# Antibody variants against the acetyltransferase YitI

The target is YitI, a bacterial GNAT family acetyltransferase: MIKEITAQETLLVRNLVLRPGKLVETCSFDGDNLEQTKHFGYYEGKKIVGIVSVYKNKNSTFKSPNQYQVRGMAILEEFQEKGFGKLLMKHCKDYLISNQASLIWFNAREAAVPFYEKLGYTKNGLPFAIANVGIHFLMFKNL

The starting antibody Fv, numbered sequentially along each chain: VH: QVQLVQSGAEVKKPGASVKVSCKAFGYTFTDYYIHWVRQAPGQGLEWVGWIDADNGETNYAQKFQGRVTMTRDTSISTAYMELSRLRSDDTAVYYCARPGDKNIGLAIWGQGTMVTVSS VL: DIQMTQSPSSVSASVGDRVTIACRASESILGFVNWYQQRPGKAPQLLIYAADYLESGVPSRFSGSGSGTDFTLTINSLQPEDFATYYCQQNYKSPFTFGGGTKLEIK

Predicted structure:
Amino acid sequence: MIKEITAQETLLVRNLVLRPGKLVETCSFDGDNLEQTKHFGYYEGKKIVGIVSVYKNKNSTFKSPNQYQVRGMAILEEFQEKGFGKLLMKHCKDYLISNQASLIWFNAREAAVPFYEKLGYTKNGLPFAIANVGIHFLMFKNL
Amino acid sequence: QVQLVQSGAEVKKPGASVKVSCKAFGYTFTDYYIHWVRQAPGQGLEWVGWIDADNGETNYAQKFQGRVTMTRDTSISTAYMELSRLRSDDTAVYYCARPGDKNIGLAIWGQGTMVTVSS
Amino acid sequence: DIQMTQSPSSVSASVGDRVTIACRASESILGFVNWYQQRPGKAPQLLIYAADYLESGVPSRFSGSGSGTDFTLTINSLQPEDFATYYCQQNYKSPFTFGGGTKLEIK
């Protein structure tokens, strides 16, 4: 079951998956509390096991109006490989289409590129490194 | 083997200062915060603060603000906690600890350093 | 500061018993609670993090549960080595406070 959640409700999954061993305050992203920002959680029972956030952010690489960035896609380790990431990304896409978005973009870790390509997202340009996080690709989809 | 090794026991008089060391082995010291936790005899655990081993940023419990200073020396992978203007109720075992690799709990603890404050 | 209230302060139990220890936060900490075991004369040892995750190497008879403000640690089929003091800790908001502890004694 996917529901809209608060920025606060993303923090535990962000911490466990994206910022392991780091302080909780490092898990907040700029723009988390803006009106146009939405956070979604995948529930298994009463527990949030997967999350994703969408932000109204423009990337200068793209000329499209009404661009949205996806950030913080994360699934708890024991719930990975169950299709929950696919469902969260579909929910984001459907939400953004209904809000007249023209483009989704995000920075994907190299290992996640095949997952996003199977969902119809496209790499843009060459890979790049993010500060000791690893190799990433800019990925996008026109809506 | 990942471990934290602390300096030996200290006996101090009221009004003095103490500096406890915590040397890290078996991991990249600058990747983790070091937390300090104390325990008075027969009492529970009390969080003192943390230091970011990478940039030296600190965060202290209000109770210790103004009396505690946490530092580190990255060249020898060592964190320090100095407590000044000691009182008898500062008598405690002082532990250093770091988070686990995959979790937010304090997974690795030093052996503890007994600090006794008596006249 | 977020206060962590632990109950009971002590419990007397026998090998094989099921023991439950409660921890209540003074405000919501979502699931940011850890549980520690401390044997006499030893440093604390992490048992549970993030409310219900078992730390590597911890026996499966230990489990955690709860969210928001109310959390529990459960020990199924108590063993002789489990007689120790148990602490909860929140790490949602600094200062990262501990509960007062629960001493588990052999009956």
């Amino acid at each position: 079951m996917i529901k809209e959640i608060t920025a606060q409700e993303t923090l535990l999954v962000r911490n466990l998956v994206l910022r392991p061993g780091k302080l909780v305050e490092t898990c907040s992203f700029d723009g988390d509390n803006l009106e146009q920002t939405k956070h979604f959680g995948y529930y298994e029972g009463k527990k949030i096991v997967g999350i994703v956030s969408v932000y109204k952010n423009k990337n200068s690489t793209f000329k499209s109006p009404n661009q949205y960035q996806v950030r913080g896609m994360a699934i708890l380790e024991e719930f990975q490989e169950k299709g929950f990431g696919k469902l969260l990304m579909k929910h984001c896409k459907d939400y953004l289409i209904s809000n007249q978005a023209s483009l989704i973009w995000f920075n994907a870790r190299e290992a996640a590129v095949p997952f996003y390509e199977k969902l119809g997202y496209t790499k843009n340009g060459l890979p790049f490194a993010i500060a000791n996080v690893g190799i990433h690709f800019l990925m996008f989809k026109n809506l | 083997q990942v471990q934290l090794v602390q300096s030996g026991a200290e006996v101090k008089k009221p009004g003095a200062s103490v500096k406890v060391s915590c040397k890290a082995f078996g991991y990249t010291f600058t990747d983790y915060y070091i937390h300090w936790v104390r325990q008075a005899p027969g009492q529970g655990l009390e969080w003192v603060g943390w230091i970011d081993a990478d940039n030296g940023e600190t965060n202290y419990a209000q109770k210790f603000q103004g009396r505690v200073t946490m530092t580190r020396d990255t060249s020898i992978s060592t964190a320090y906690m100095e407590l000044s203007r000691l009182r008898s109720d500062d008598t405690a075992v002082y532990y250093c600890a770091r988070p686990g690799d995959k979790n937010i709990g304090l997974a690795i603890w030093g052996q503890g350093t007994m600090v006794t404050v008596s006249s | 500061d977020i206060q962590m209230t632990q109950s009971p302060s002590s419990v007397s139990a026998s090998v094989g018993d099921r023991v439950t220890i409660a921890c209540r936060a003074s405000e919501s900490i979502l699931g940011f609670v850890n549980w520690y075991q401390q044997r006499p004369g030893k440093a604390p040892q992490l048992l549970i993090y993030a409310a219900d995750y078992l730390e590597s190497g911890v026996p499966s008879r230990f489990s955690g549960s709860g969210s928001g403000t109310d959390f529990t640690l459960t020990i199924n089929s108590l063993q002789p080595e489990d007689f120790a003091t148990y602490y909860c800790q929140q790490n949602y908001k600094s200062p990262f406070t501990f509960g007062g502890g629960t001493k588990l004694e052999i009956k």

All structures and changes in binding described here are predictions, not measurements.

## 1. VH K102H and VL N91I

Q: What happens when VH K102H in CDR-H3 is paired with VL N91I in CDR-L3?

A: The pair gives a large predicted loss, so the start remains the parent sequence, the best design so far. VH K102 grazes target L16, P20 and E77, and VL N91 grazes target V24. The variant cannot be placed reliably on the target, so contacts cannot explain the loss.

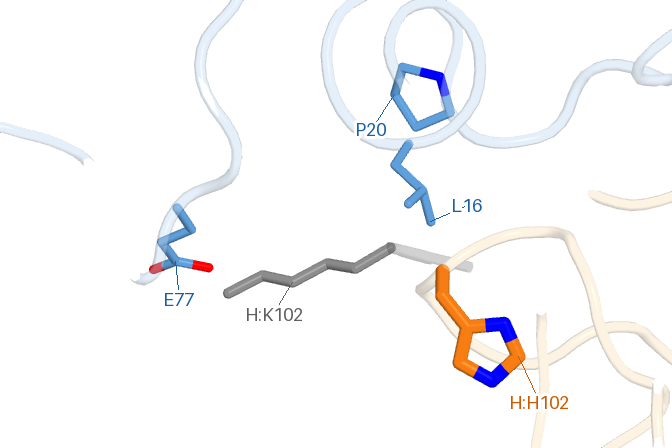
VH K102H beside target L16, P20 and E77, with the old side chain gray, the new one orange and target residues blue. Here and below, any dashes link polar atoms that lie close in one sampled model; the text goes by what most predictions agree on, which may be fewer bonds.

## 2. VH P99S and VL Y53D

Q: How do VH P99S in CDR-H3 and VL Y53D in CDR-L2 fare together?

A: A large loss is predicted, and neither is kept. VL Y53 rests against target L16 and E78 and hydrogen-bonds to E78, whereas aspartate puts a negative charge beside that glutamate. Lost packing and repulsion plausibly outweigh the additions: VH S99 hydrogen-bonds to the backbone of target G21, where proline only packs, and VL L30 reaches target E9.

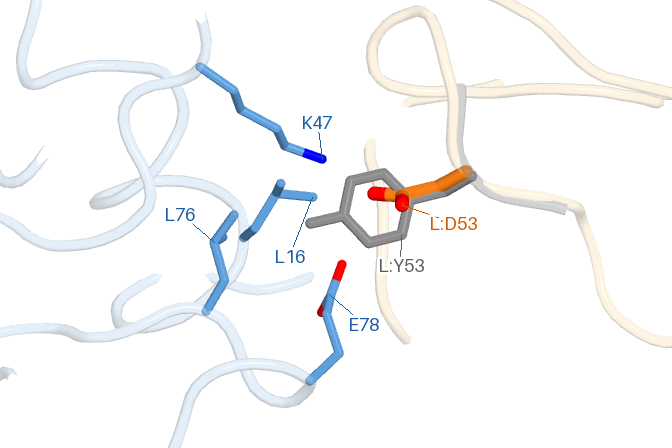
VL Y53D with target L16, K47, L76 and E78.

## 3. VH D52Y and VH D54H

Q: What follows from VH D52Y and VH D54H in CDR-H2?

A: They bring a predicted gain, and both enter the parent sequence. Neither aspartate has a stable target contact. VH Y52 now brushes target K22, while VH H54 still makes no lasting contact. The loop sheds negative charge, but so light a touch does not explain the gain, and neither substitution can be credited alone.

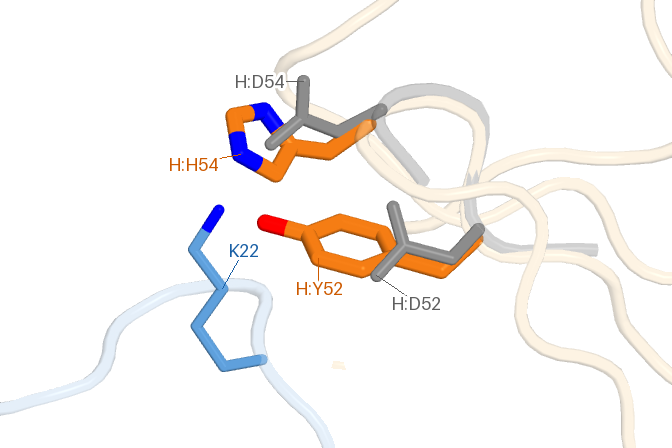
VH D52Y and VH D54H with target K22.

## 4. VL A50L

Q: What does VL A50L do in CDR-L2?

A: It causes a predicted loss, so alanine stays. Both side chains sit against target L16, but with leucine present, the neighboring framework residue VL Y49 loses its own contact with L16. The extra bulk probably disturbs a close fit.

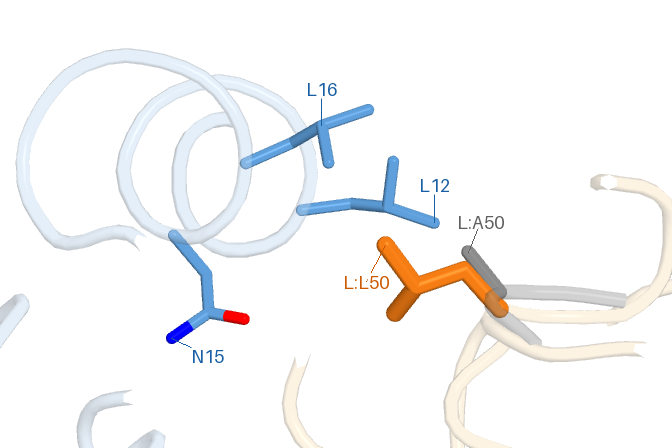
VL A50L with target L12, N15 and L16.

## 5. VH D101S

Q: Does removing a CDR-H3 charge with VH D101S matter?

A: Predicted binding is essentially unchanged, and the parent sequence stands. Aspartate and serine both skim target P20 and G21, suggesting that the charge contributes little here.

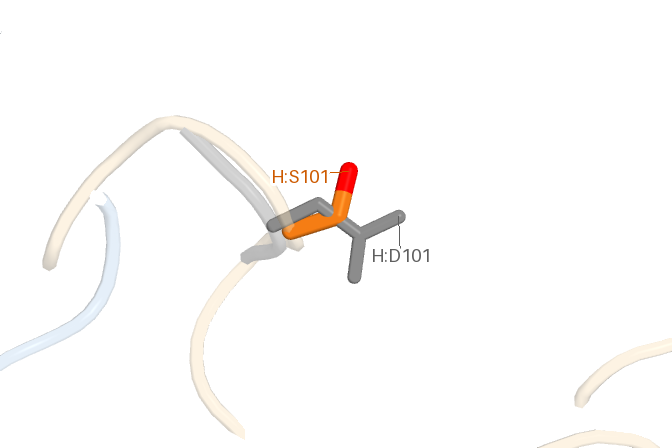
VH D101S, with no target residue near enough to draw.

## 6. VL G31N and VL F32L

Q: How does CDR-L1 respond to VL G31N with VL F32L?

A: The result is a large predicted loss, and both are dropped. VL G31 lightly touches target L12, while the VL F32 ring lies against target L11, L12, N15 and V24. Replacing glycine may strain the loop, and leucine offers less surface than the ring, but without a dependable model of this complex both ideas are tentative.

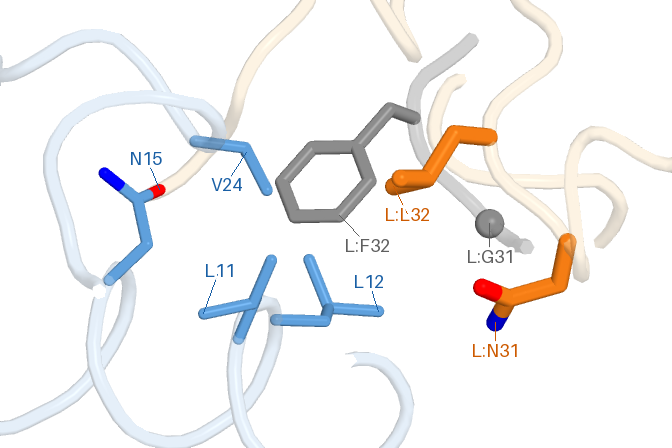
VL F32L and VL G31N with target L11, L12, N15 and V24.

## 7. VH D101L

Q: What if VH D101L puts a hydrophobic side chain in CDR-H3?

A: No clear gain or loss is predicted, and aspartate is retained. Leucine keeps the faint contact with target P20 but not the one with G21. Since acidic, small polar and hydrophobic residues fare alike, this side chain seems peripheral.

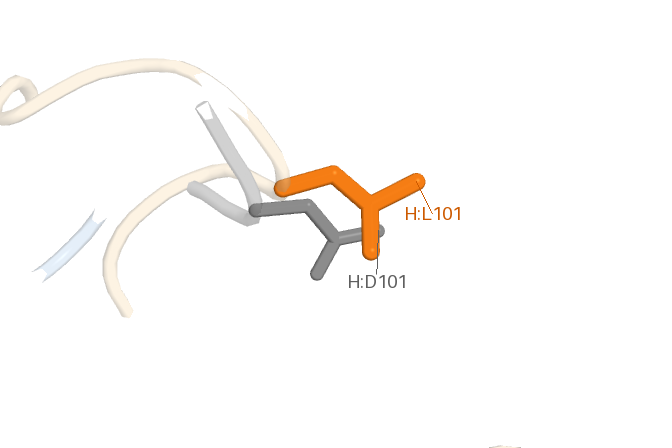
VH D101L, with no target residue within drawing distance.

## 8. VH Y33L and VH N103V

Q: What comes of VH Y33L in CDR-H1 together with VH N103V in CDR-H3?

A: This variant shows a predicted loss and is set aside. VH L33 meets target L23 as the tyrosine does. VH N103 grazes target P20 and G21, while valine grazes only G21. A flat ring may cover target L23 better than leucine can, but the contacts change too little to identify a cause.

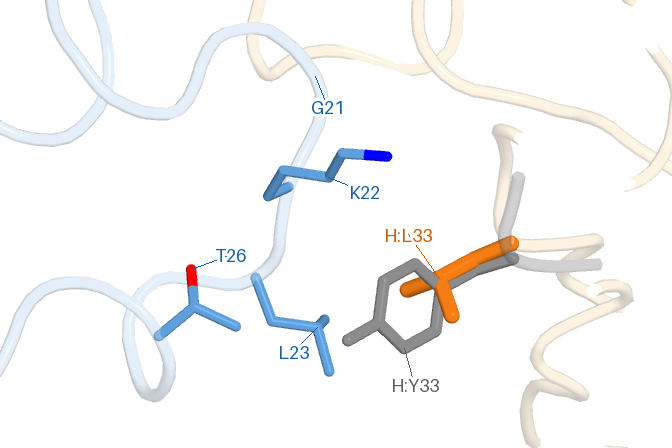
VH Y33L with target G21, K22, L23 and T26.

## 9. VH G100S and VH N103Y

Q: What is the effect of VH G100S and VH N103Y, both in CDR-H3?

A: Predicted binding stays about level, so neither is carried forward. Serine, like glycine, only brushes target G21. VH Y103 trades asparagine's light contacts with target P20 and G21 for packing against L12 and L16. An aromatic ring suits those leucines chemically, yet the added contact brings no net benefit in this pair.

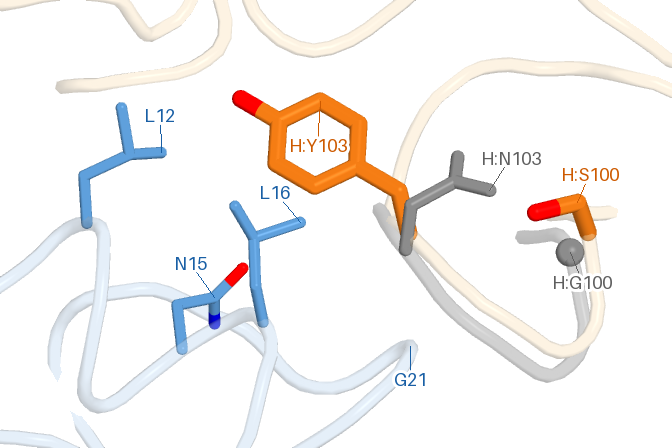
VH N103Y and VH G100S with target L12, N15, L16 and G21.

## 10. VL F32L

Q: How does VL F32L in CDR-L1 behave on its own?

A: A loss is predicted, and phenylalanine stays. Leucine holds on to target L12 and V24 but gives up L11 and N15, although VL L30 picks up target Q8. The broad ring seems better able to span this mostly hydrophobic patch. The larger loss in variant 6 suggests that VL G31N does further harm there.

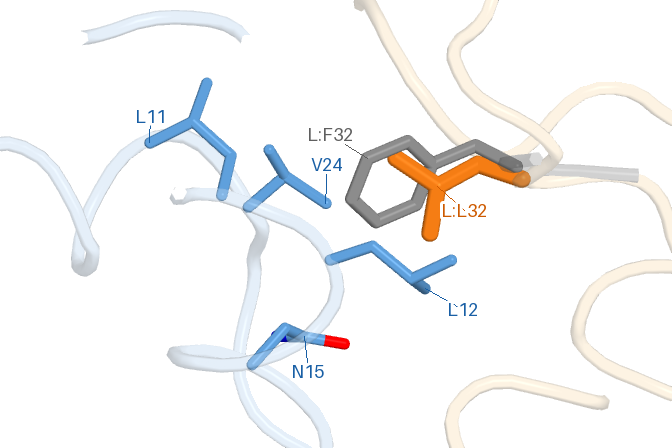
VL F32L with target L11, L12, N15 and V24.

## 11. VH L106F and VL N91I

Q: What happens when VH L106F in CDR-H3 accompanies VL N91I in CDR-L3?

A: A predicted gain follows, and both join the parent sequence. Neither residue at VH 106 contacts the target consistently, and VL I91 only skims target V24, as asparagine does. The contacts leave the gain unexplained, though firmer packing within the antibody is possible. VL N91I also appears in variant 1, so that loss may stem from VH K102H or from the combination.

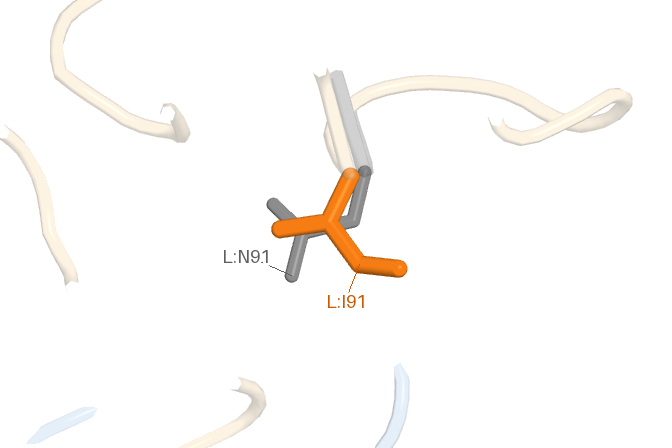
VL N91I, with no target residue close enough to show.

## 12. VH P99N

Q: What does VH P99N do in CDR-H3?

A: It yields a predicted gain and becomes part of the parent sequence. Proline only grazes target G21 at this stage, whereas asparagine hydrogen-bonds to its backbone. VH I104 also gains contact with target L23. These additions appear to outweigh a lost backbone hydrogen bond from VH D31 to target K22 and the approach of VH E57 to the like-charged target E25. Serine also bonds to G21 in variant 2, which points toward VL Y53D as the problem there.

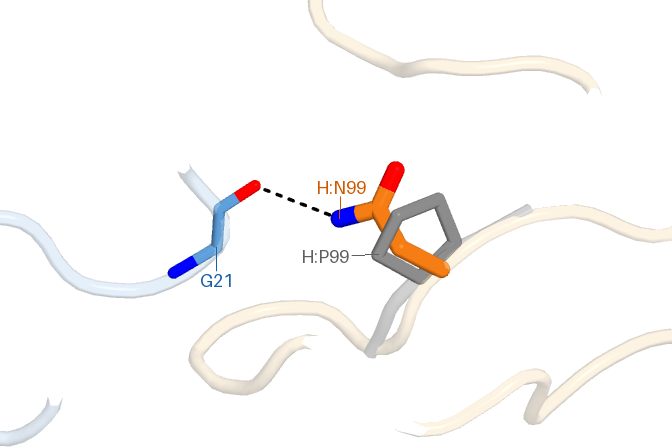
VH P99N with target G21.

## 13. VH Y33K and VL A50W

Q: How do VH Y33K in CDR-H1 and VL A50W in CDR-L2 perform?

A: Together they produce a large predicted loss, and neither is adopted. VH Y33 covers target K22 and L23, but lysine keeps only L23 and may be repelled by K22. VH Y52 loses the hydrogen bond it now makes to K22 in the parent sequence. Tryptophan extends alanine's contact with target L16 to L12 and N15, hydrogen-bonding to N15, and VH E57 is no longer near target E25. Those changes do not rescue the pair, and either substitution could be responsible.

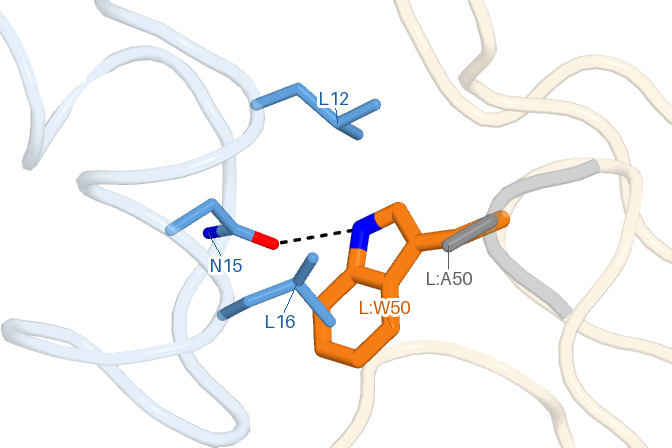
VL A50W with target L12, N15 and L16.

## 14. VH K102L and VL Y92F

Q: What results from VH K102L in CDR-H3 with VL Y92F in CDR-L3?

A: The prediction hardly moves, leaving the parent sequence as it is. Leucine lies against target P20 as lysine does, and phenylalanine preserves tyrosine's contact with target V24. Nonpolar surface seems to do the work here, with little need for the charge or the hydroxyl.

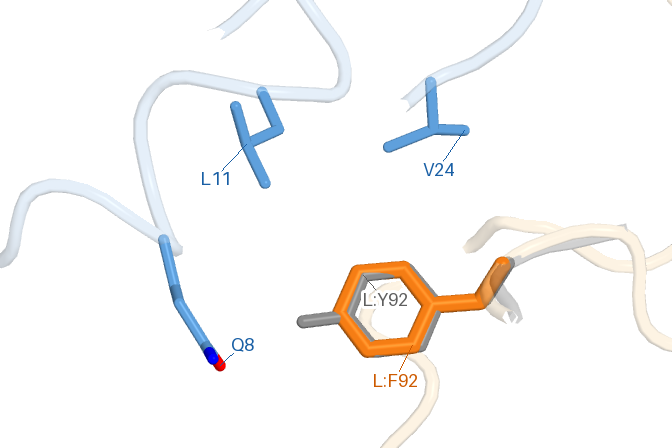
VL Y92F with target Q8, L11 and V24.

## 15. VL A50F

Q: What does an aromatic ring in CDR-L2 do when VL A50F is made alone?

A: It leads to a predicted loss, so alanine remains. Phenylalanine reaches target L12 and N15 as well as L16, but VH I104 loses target G21 and VL L30 loses target L11. As with leucine, and possibly tryptophan, bulk here seems to loosen the fit elsewhere.

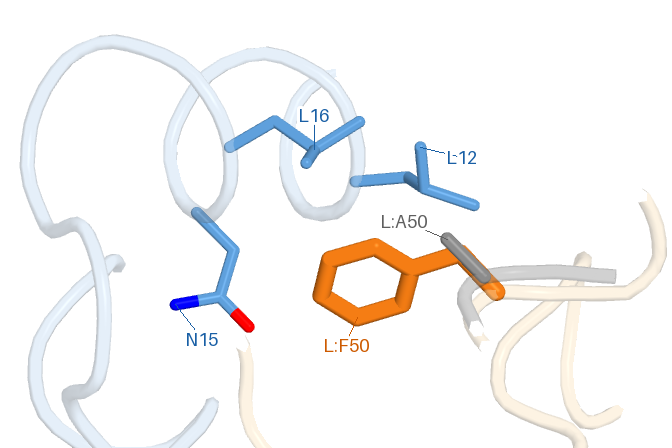
VL A50F with target L12, N15 and L16.

## The best design and what the target favors

Variant 12 ranks highest, with a large predicted gain over the start and a confidently modelled interface. It carries VH D52Y, D54H, P99N and L106F, together with VL N91I.

Its sequence: VH: QVQLVQSGAEVKKPGASVKVSCKAFGYTFTDYYIHWVRQAPGQGLEWVGWIYAHNGETNYAQKFQGRVTMTRDTSISTAYMELSRLRSDDTAVYYCARNGDKNIGFAIWGQGTMVTVSS VL: DIQMTQSPSSVSASVGDRVTIACRASESILGFVNWYQQRPGKAPQLLIYAADYLESGVPSRFSGSGSGTDFTLTINSLQPEDFATYYCQQIYKSPFTFGGGTKLEIK

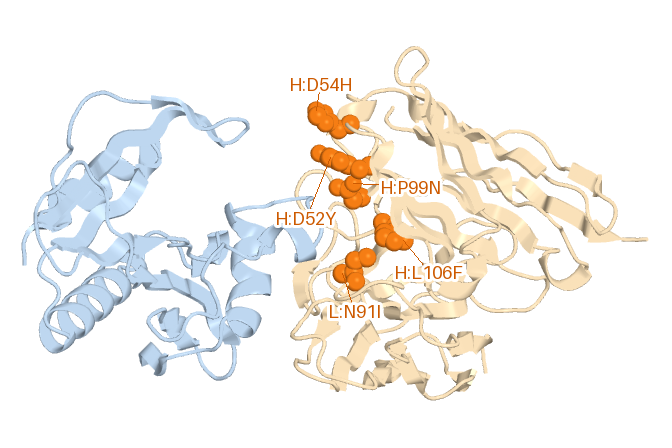
The whole final complex, with the target pale blue, the antibody pale orange and side chains that differ from the start as orange spheres.

On the target's helical surface, the predictions favor aromatic rings alongside a small residue. VL F32 spans target L11, L12, N15 and V24, while VL Y49, A50 and Y53 share target L16. VL Y53 also hydrogen-bonds to target E78, and VL D52 forms a salt bridge with target K47, although no variant tests that bridge.

At the target loop from P20 to L23, they favor asparagine at VH 99, bonding to the backbone of G21. Aromatic VH Y33, VH W50 and VL F96 gather with VH I104 around target L23, and VH Y52 hydrogen-bonds to target K22. VH 101 tolerates varied side chains, while VH 102 and VL 92 accept a pair of nonpolar replacements that preserve their packing. VH Y52 with H54, and VH F106 with VL I91, are supported only as pairs.

The predictions argue against enlarging VL A50 or trading the VL F32 ring for leucine. On the less certain evidence of paired substitutions, they also disfavor an acid at VL 53 beside target E78 and removal of the ring at VH 33. Extra contact alone is a poor guide to predicted binding, especially when it costs contacts elsewhere.